Interviewer: The target is a DivIVA domain-containing protein from Candidatus Moranbacteria bacterium.

Target sequence: MMTYDIDPNRSFEQNIFFEVKRRAHEQGVTDLNEYLDLVTEVIAEKLDDGVLTKHDDLTQLRSDLEHRFSELGDVTDEY

Starting nanobody, numbered sequentially: EVQLLESGGGLVQPGGSLRLSCAASGRTDSIFSMGWFRQAPGKGREFVATIRLDSGSTYYGDSVKGRFTISRDNSKNTAYLQMNSLRAEDTAVYYCAASIFDSPYPDRERDYAYWGQGTQVTVSS

Structure prediction before any mutation:
Amino acid sequence: MMTYDIDPNRSFEQNIFFEVKRRAHEQGVTDLNEYLDLVTEVIAEKLDDGVLTKHDDLTQLRSDLEHRFSELGDVTDEY
Amino acid sequence: EVQLLESGGGLVQPGGSLRLSCAASGRTDSIFSMGWFRQAPGKGREFVATIRLDSGSTYYGDSVKGRFTISRDNSKNTAYLQMNSLRAEDTAVYYCAASIFDSPYPDRERDYAYWGQGTQVTVSS
């Protein structure tokens, strides 16, 4: 039941996704494995910064961000 | 932030044994699993073993199954890798890693957020 990011600003996931996307663009990341490494790196940084805590569902967050790989650009023709 | 400090590497003859230790410090209450990867010269990192800190449940890479045993001591925030029946192909730098994700089989580099500096294991006759 993941309908609950109704807070007034962008969702937490959205902010992290923007950062991952920006880093992926700057580094020229086009490979799925490289993208997934960035996702883990950014999540760990946000945990270190206190933006995320041990009480957040980090596994679900990673899964949600992994599914957004196609939004970086052309995932190419296959789905 | 989590820091990982490995120890126990060295030179050993084929058939011998070594025990690696990895002590975690910092925000260790965020860690679900601790594991080991290894990297031989000219190769990528290979998954070796992992242990869930809450249950003690273990999972091993095929190349070490039956020879290596991972364990943990939660009172010391430390994971151990007992390596028996060592072979020349076990020669590598061994890296301790910690996962912040609740995953049953975290066998990929991307499952791990924190990494140690590595400790050399050399198996040579």

Designer: All structures and binding effects here are computed predictions, not laboratory measurements.

Interviewer: The binder's F101, in CDR3, packs against the target's T40, I43, L58 and R62. What would you anticipate from F101S?

Designer: A decline in predicted binding, and the model no longer places the binder with confidence. Serine probably leaves too little nonpolar surface to cover that patch. F101 stays.

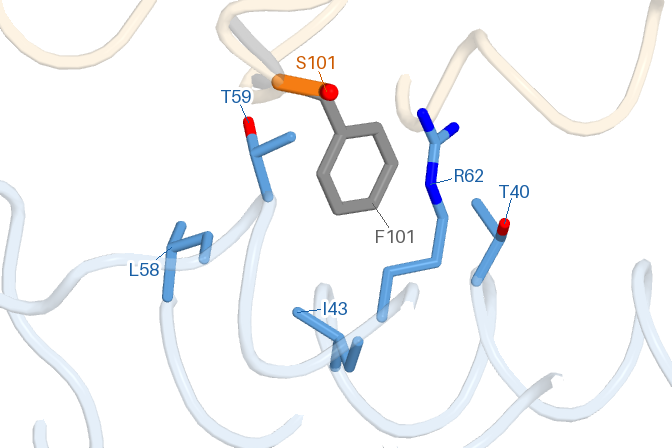
F101S laid onto the earlier design's pose near target T40, I43, L58, T59 and R62, with the old side chain gray, the new one orange and target residues blue. The close-ups each come from a single predicted structure, whose polar contacts are dashed; some don't hold up in repeat predictions, and the text doesn't count them.

Interviewer: S30, in CDR1, only grazes the target's L47 and K54. Would S30K bind less well?

Designer: Yes, less well by prediction, with no reliable pose. A long, positive side chain may be awkward so near the target's own lysine. We keep serine.

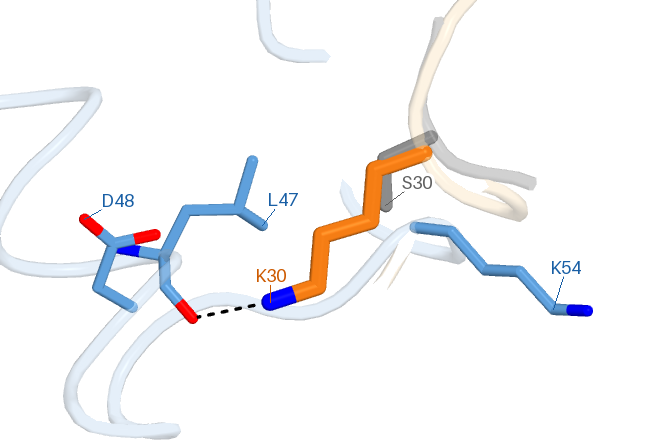
S30K with target L47, D48 and K54.

Interviewer: S103, in CDR3, just brushes the target's R62. Which way does S103F move binding?

Designer: Upward: predicted binding improves. The phenylalanine packs on target T59 and R62. A flat ring can lie against an arginine side chain, so it likely uses surface that serine leaves uncovered. This becomes the working design.

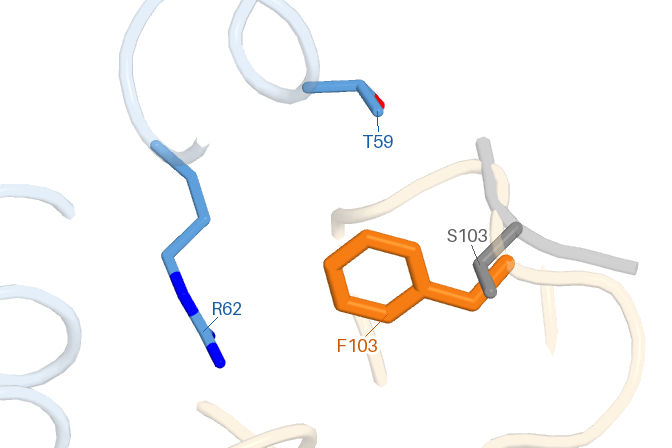
S103F with target T59 and R62.

Interviewer: A113, also in CDR3, lightly touches the target's T40 and A44. Is A113G a stronger binder?

Designer: No, it's predicted to be much weaker, and its placement is uncertain. Such light contacts hardly explain that. Glycine may loosen the base of the loop, so alanine remains.

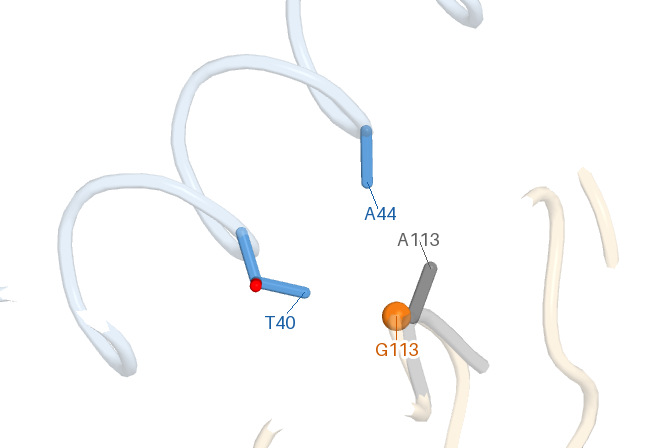
A113G with target T40 and A44.

Interviewer: CDR3's D111 forms a salt bridge with the target's R62. What do you expect from D111E?

Designer: Predicted binding declines. Glutamate has the same charge but holds no steady contact with the target. Its extra methylene probably puts the carboxylate out of position for the arginine. D111 stays.

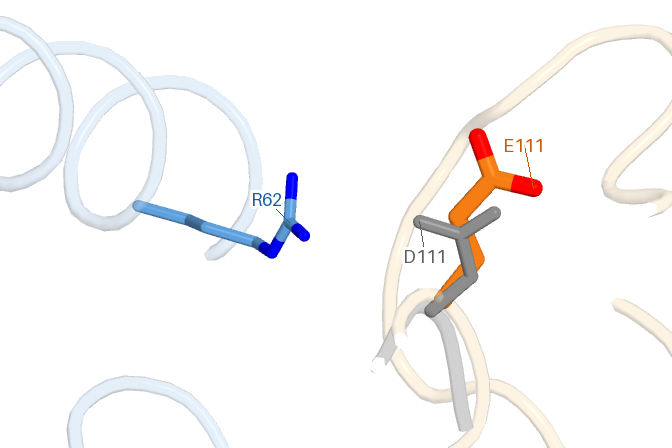
D111E with target R62.

Interviewer: R27, in CDR1, hydrogen-bonds to the backbone of the target's L47. Would R27L bind less well than the working design?

Designer: No, it's predicted to bind far better. The leucine packs on L47 itself. Burying two nonpolar side chains together plausibly gains more than a hydrogen bond for which water competes. L27 joins F103 in the working design.

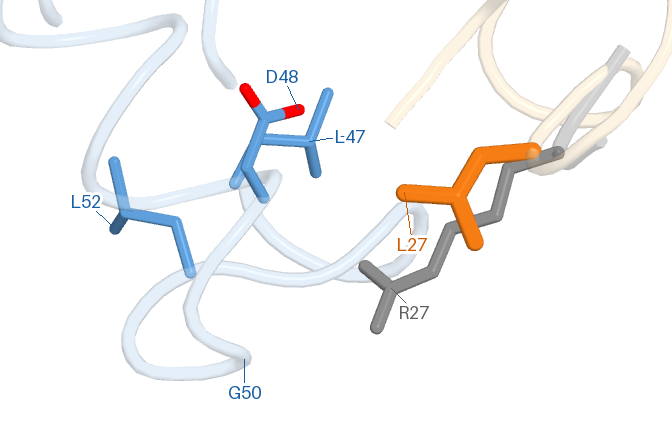
R27L with target L47, D48, G50 and L52.

Interviewer: Back to S30 and its faint contact with target L47 and K54. In which direction does S30F take binding?

Designer: Sharply downward in the prediction. The ring packs on target L47, T53 and K54, but the binder's D29 loses its salt bridge to K54. The added bulk seems to disturb a neighbouring interaction worth more than the new packing. We keep S30.

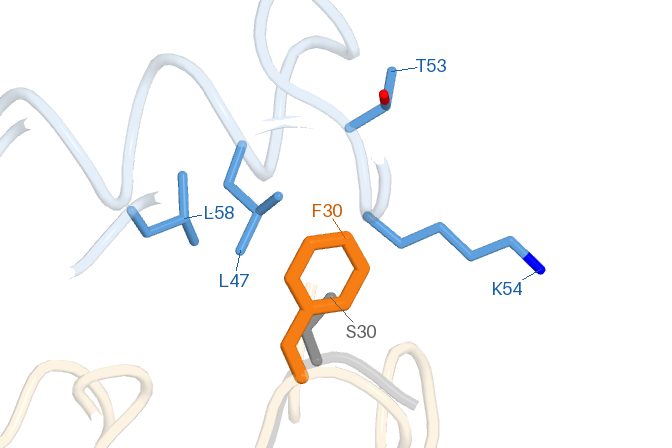
S30F with target L47, T53, K54 and L58.

Interviewer: CDR3's R110 packs on the target's N33 and L36, hydrogen-bonds to N33's backbone and forms a salt bridge with D37. Its own backbone bonds to target T40 and R62. Is R110K stronger?

Designer: No, it's modelled as weaker. Lysine retains the packing and the bonds to T40 and R62, but loses the N33 hydrogen bond and D37 bridge. It probably pays the cost of accommodating a long chain without arginine's polar rewards. The change is dropped.

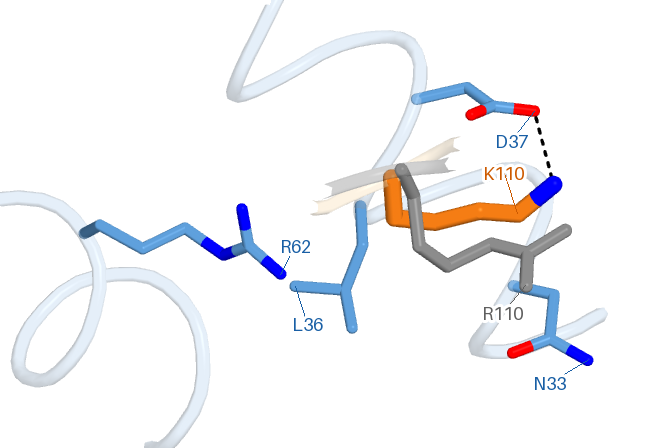
R110K with target N33, L36, D37 and R62.

Interviewer: D29, in CDR1, has that salt bridge to the target's K54. What outcome would you anticipate for D29K?

Designer: A large predicted decline. The new lysine scarcely reaches K54, and repulsion likely replaces attraction. Elsewhere, the binder's R110 loses its bridge to target D37 and trades its bond to N33's backbone for another with that residue. D29 stays.

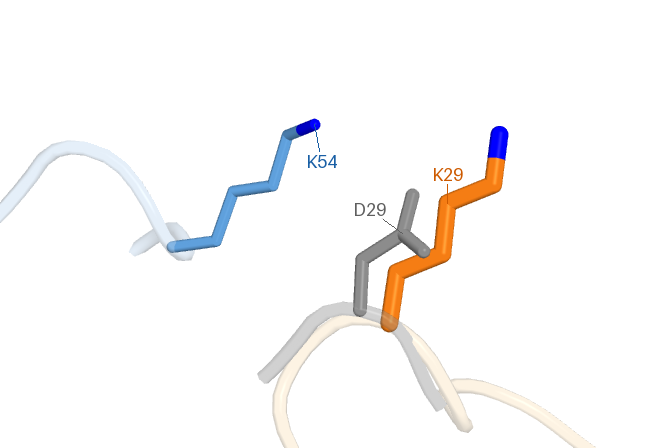
D29K with target K54.

Interviewer: Would S30D, replacing the serine that skims target L47 and K54, bind less well?

Designer: Yes, far less well in the model, which finds no dependable pose. A nearby lysine doesn't guarantee that an acid will help. With lysine, phenylalanine and aspartate all faring worse, this position seems to need something small and neutral, so serine stays.

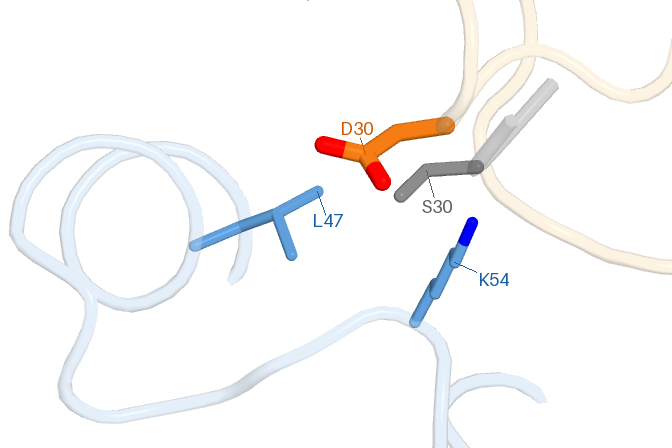
S30D with target L47 and K54.

Interviewer: D29N swaps the aspartate paired with target K54 for its amide. Which way does binding go?

Designer: Steeply down, by prediction. Asparagine packs on K54 but cannot form the salt bridge, and the binder's R110 again shifts its bond with target N33. Since a similar shape isn't enough, the negative charge is probably what counts. We retain D29.

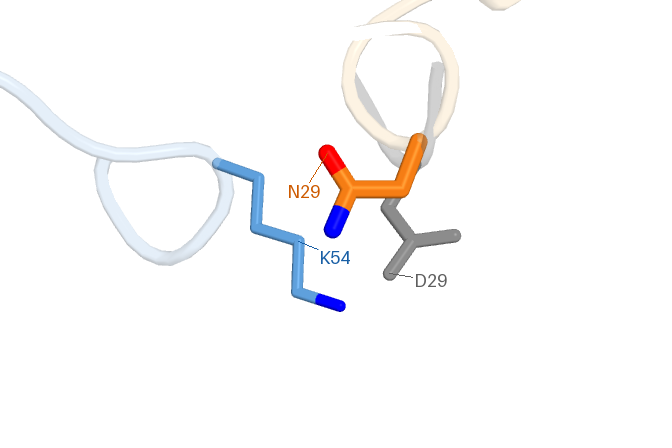
D29N with target K54.

Interviewer: Y112, in CDR3, makes only glancing contact with the target's T40. Is Y112S a stronger binder?

Designer: No, it's computed to be much weaker. Serine grazes T40 too, so direct contact doesn't explain it. The binder's R110 loses its bridge to target D37 and rebonds at N33, while its framework E1 is no longer close to the like charge of target D48. The tyrosine may support the loop's shape, and it stays.

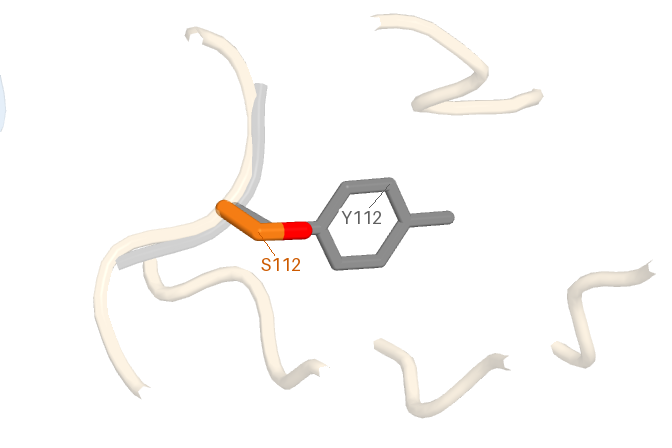
Y112S, with no target residue close enough to be drawn.

Interviewer: Y114, at the end of CDR3, packs on the target's A44 and hydrogen-bonds to D48. What would you expect of Y114D?

Designer: A large fall in predicted binding, with no convincing pose. Aspartate removes the ring and would bring a negative charge toward D48, and either could hurt. Y114 remains.

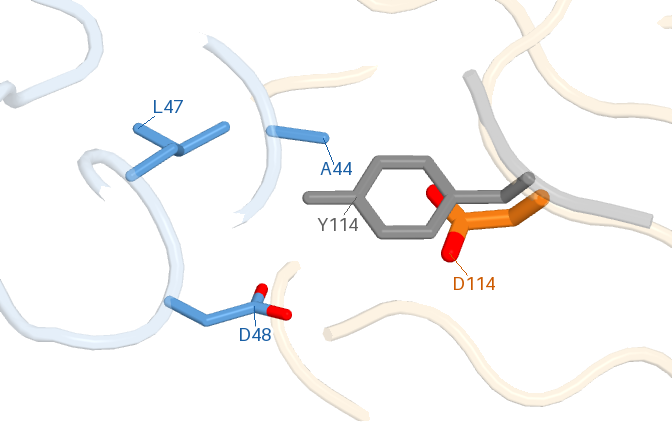
Y114D with target A44, L47 and D48.

Interviewer: The binder's F103 rests on target T59 and R62. Would F103I bind less well?

Designer: Yes, the prediction is far worse. Isoleucine leaves T59 and hardly meets R62, and the binder's R110 shifts its bond with target N33. Being hydrophobic seems insufficient here without the ring's reach and flat face. We keep F103.

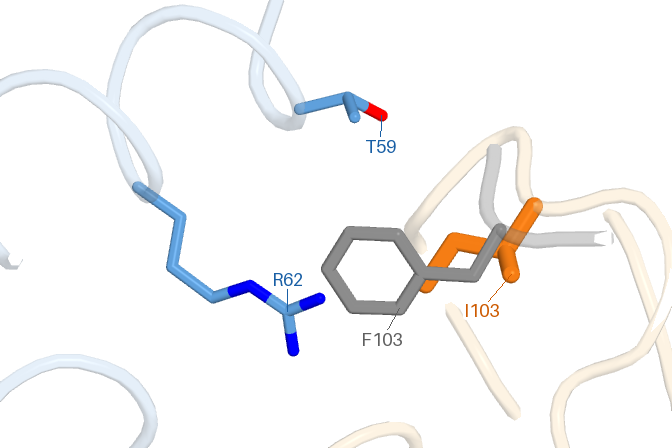
F103I with target T59 and R62.

Interviewer: F101 covers target T40, I43, L58 and R62. In which direction does F101W move binding?

Designer: Strongly downward in the model. Tryptophan keeps T40, L58 and R62 and reaches T59, but gives up I43. The backbone of the binder's R110 also loses its bond to T40. With serine worse too, the site appears to fit a ring of phenylalanine's size, and F101 stays.

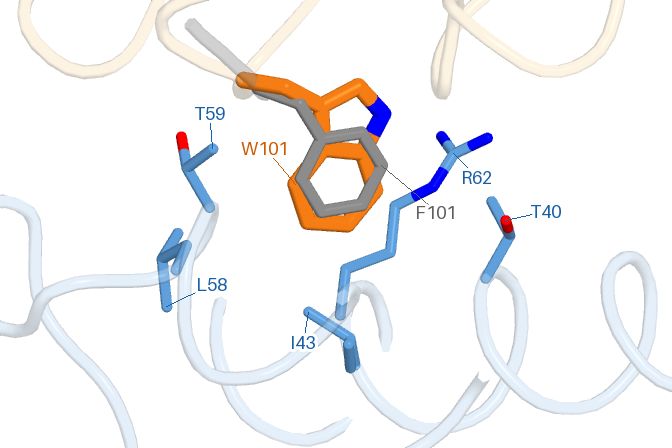
F101W with target T40, I43, L58, T59 and R62.

Interviewer: CDR3's D102 packs on the target's T59 and hydrogen-bonds to it through its own backbone. Is D102Q stronger?

Designer: No, predicted binding is weaker. The backbone bond survives, but the packing goes, as does the bond from the binder's R110 to target N33's backbone. The shorter aspartate may sit more snugly against T59, so it's retained.

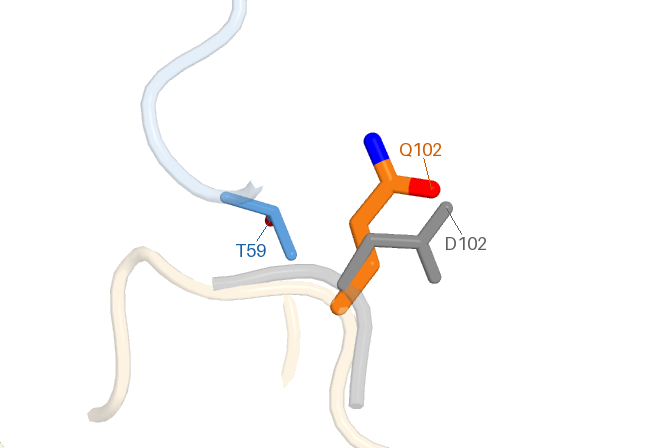
D102Q with target T59.

Interviewer: R110's side chain engages target N33, L36 and D37, and its backbone binds T40 and R62. What would you anticipate from R110G?

Designer: An improvement in predicted binding. The side-chain contacts vanish, but glycine's backbone hydrogen-bonds to target D37, T40 and R62. The binder's R108 gains a salt bridge to target E66, though its E109 now lies near the like-charged D37. Having no side chain may let the loop settle against the helices, which lysine wouldn't allow. G110 enters the working design.

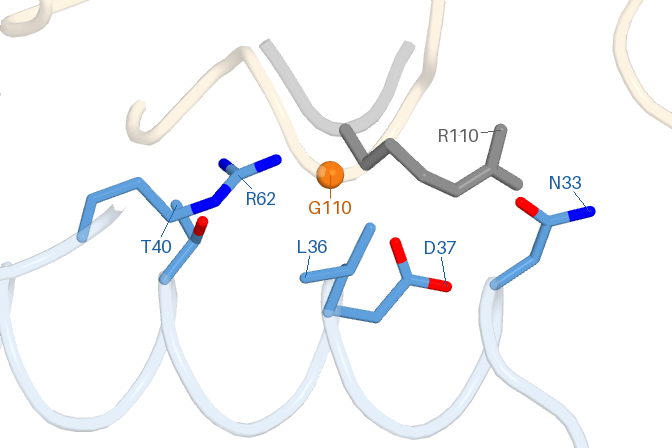
R110G with target N33, L36, D37, T40 and R62.

Interviewer: With G110 in place, F103 still packs on target T59 and R62. Would F103I bind less well in this setting?

Designer: Yes, again far less well by prediction. Isoleucine only brushes R62, and the binder's L27 loses its packing on target L47. The preference for the ring holds with either residue at 110, so F103 stays.

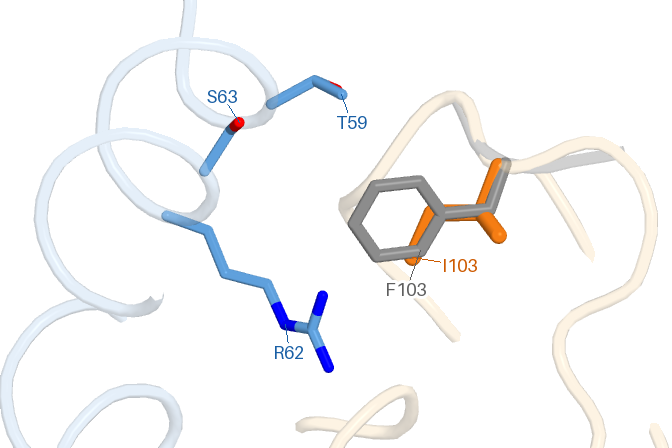
F103I with target T59, R62 and S63.

Interviewer: D111 is still salt-bridged to the target's R62. Which way does D111G take binding?

Designer: A long way down in the prediction. Glycine merely grazes target T40. The binder's I100 gains packing on target I43 and A44, and its F101 on T59, but F103 leaves T59. The binder's R108 moves away from the like-charged R62 and loses its bridge to E66. As with glutamate, the D111 bridge is gone, suggesting that it anchors the loop. Aspartate stays.

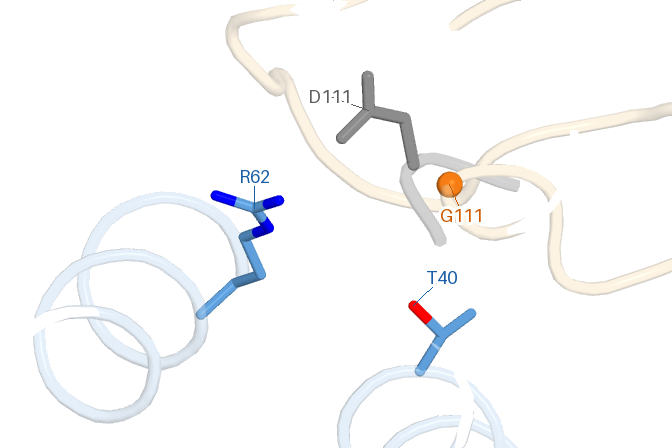
D111G with target T40 and R62.

Interviewer: Which design is best overall?

Designer: The one carrying R27L, S103F and R110G. It's predicted to bind far better than the starting nanobody, with a confidently modelled interface.

Final sequence: EVQLLESGGGLVQPGGSLRLSCAASGLTDSIFSMGWFRQAPGKGREFVATIRLDSGSTYYGDSVKGRFTISRDNSKNTAYLQMNSLRAEDTAVYYCAASIFDFPYPDREGDYAYWGQGTQVTVSS

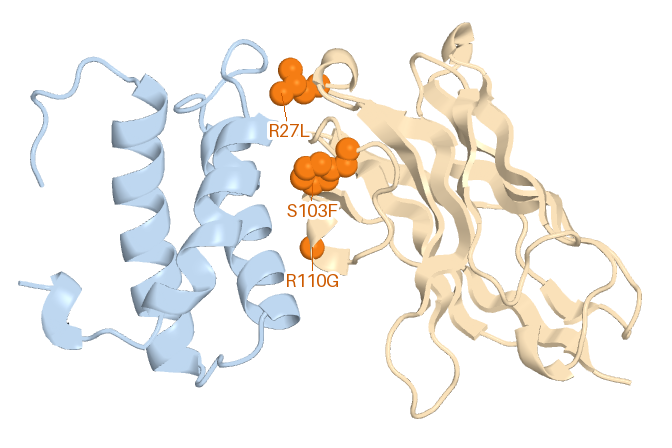
The whole final complex, with the target pale blue, the binder pale orange and side chains that differ from the start as orange spheres.

Interviewer: What does this target want from a binder?

Designer: The predictions favor well-fitted nonpolar side chains on its helices. The binder's L27 and I100 meet target L47, and I100 also meets L58. Phenylalanine at 101 covers target T40, I43, L58 and R62, while another at 103 lies on T59 and R62. Tyrosine at 114 suits target A44 and D48.

Around that packing, they favor short acids: the binder's D29 for target K54, D111 for R62 and D102 against T59. Glycine at 110 offers backbone hydrogen bonds and accompanies a bridge from the binder's R108 to target E66.

They disfavor bulk or charge at binder position 30, losing the negative charge at 29, a much smaller or larger side chain at 101, isoleucine at 103, and longer replacements at 102 or 111. They also argue against trimming the binder's D111, Y112, A113 or Y114, even though Y112 and A113 have so little contact with the target.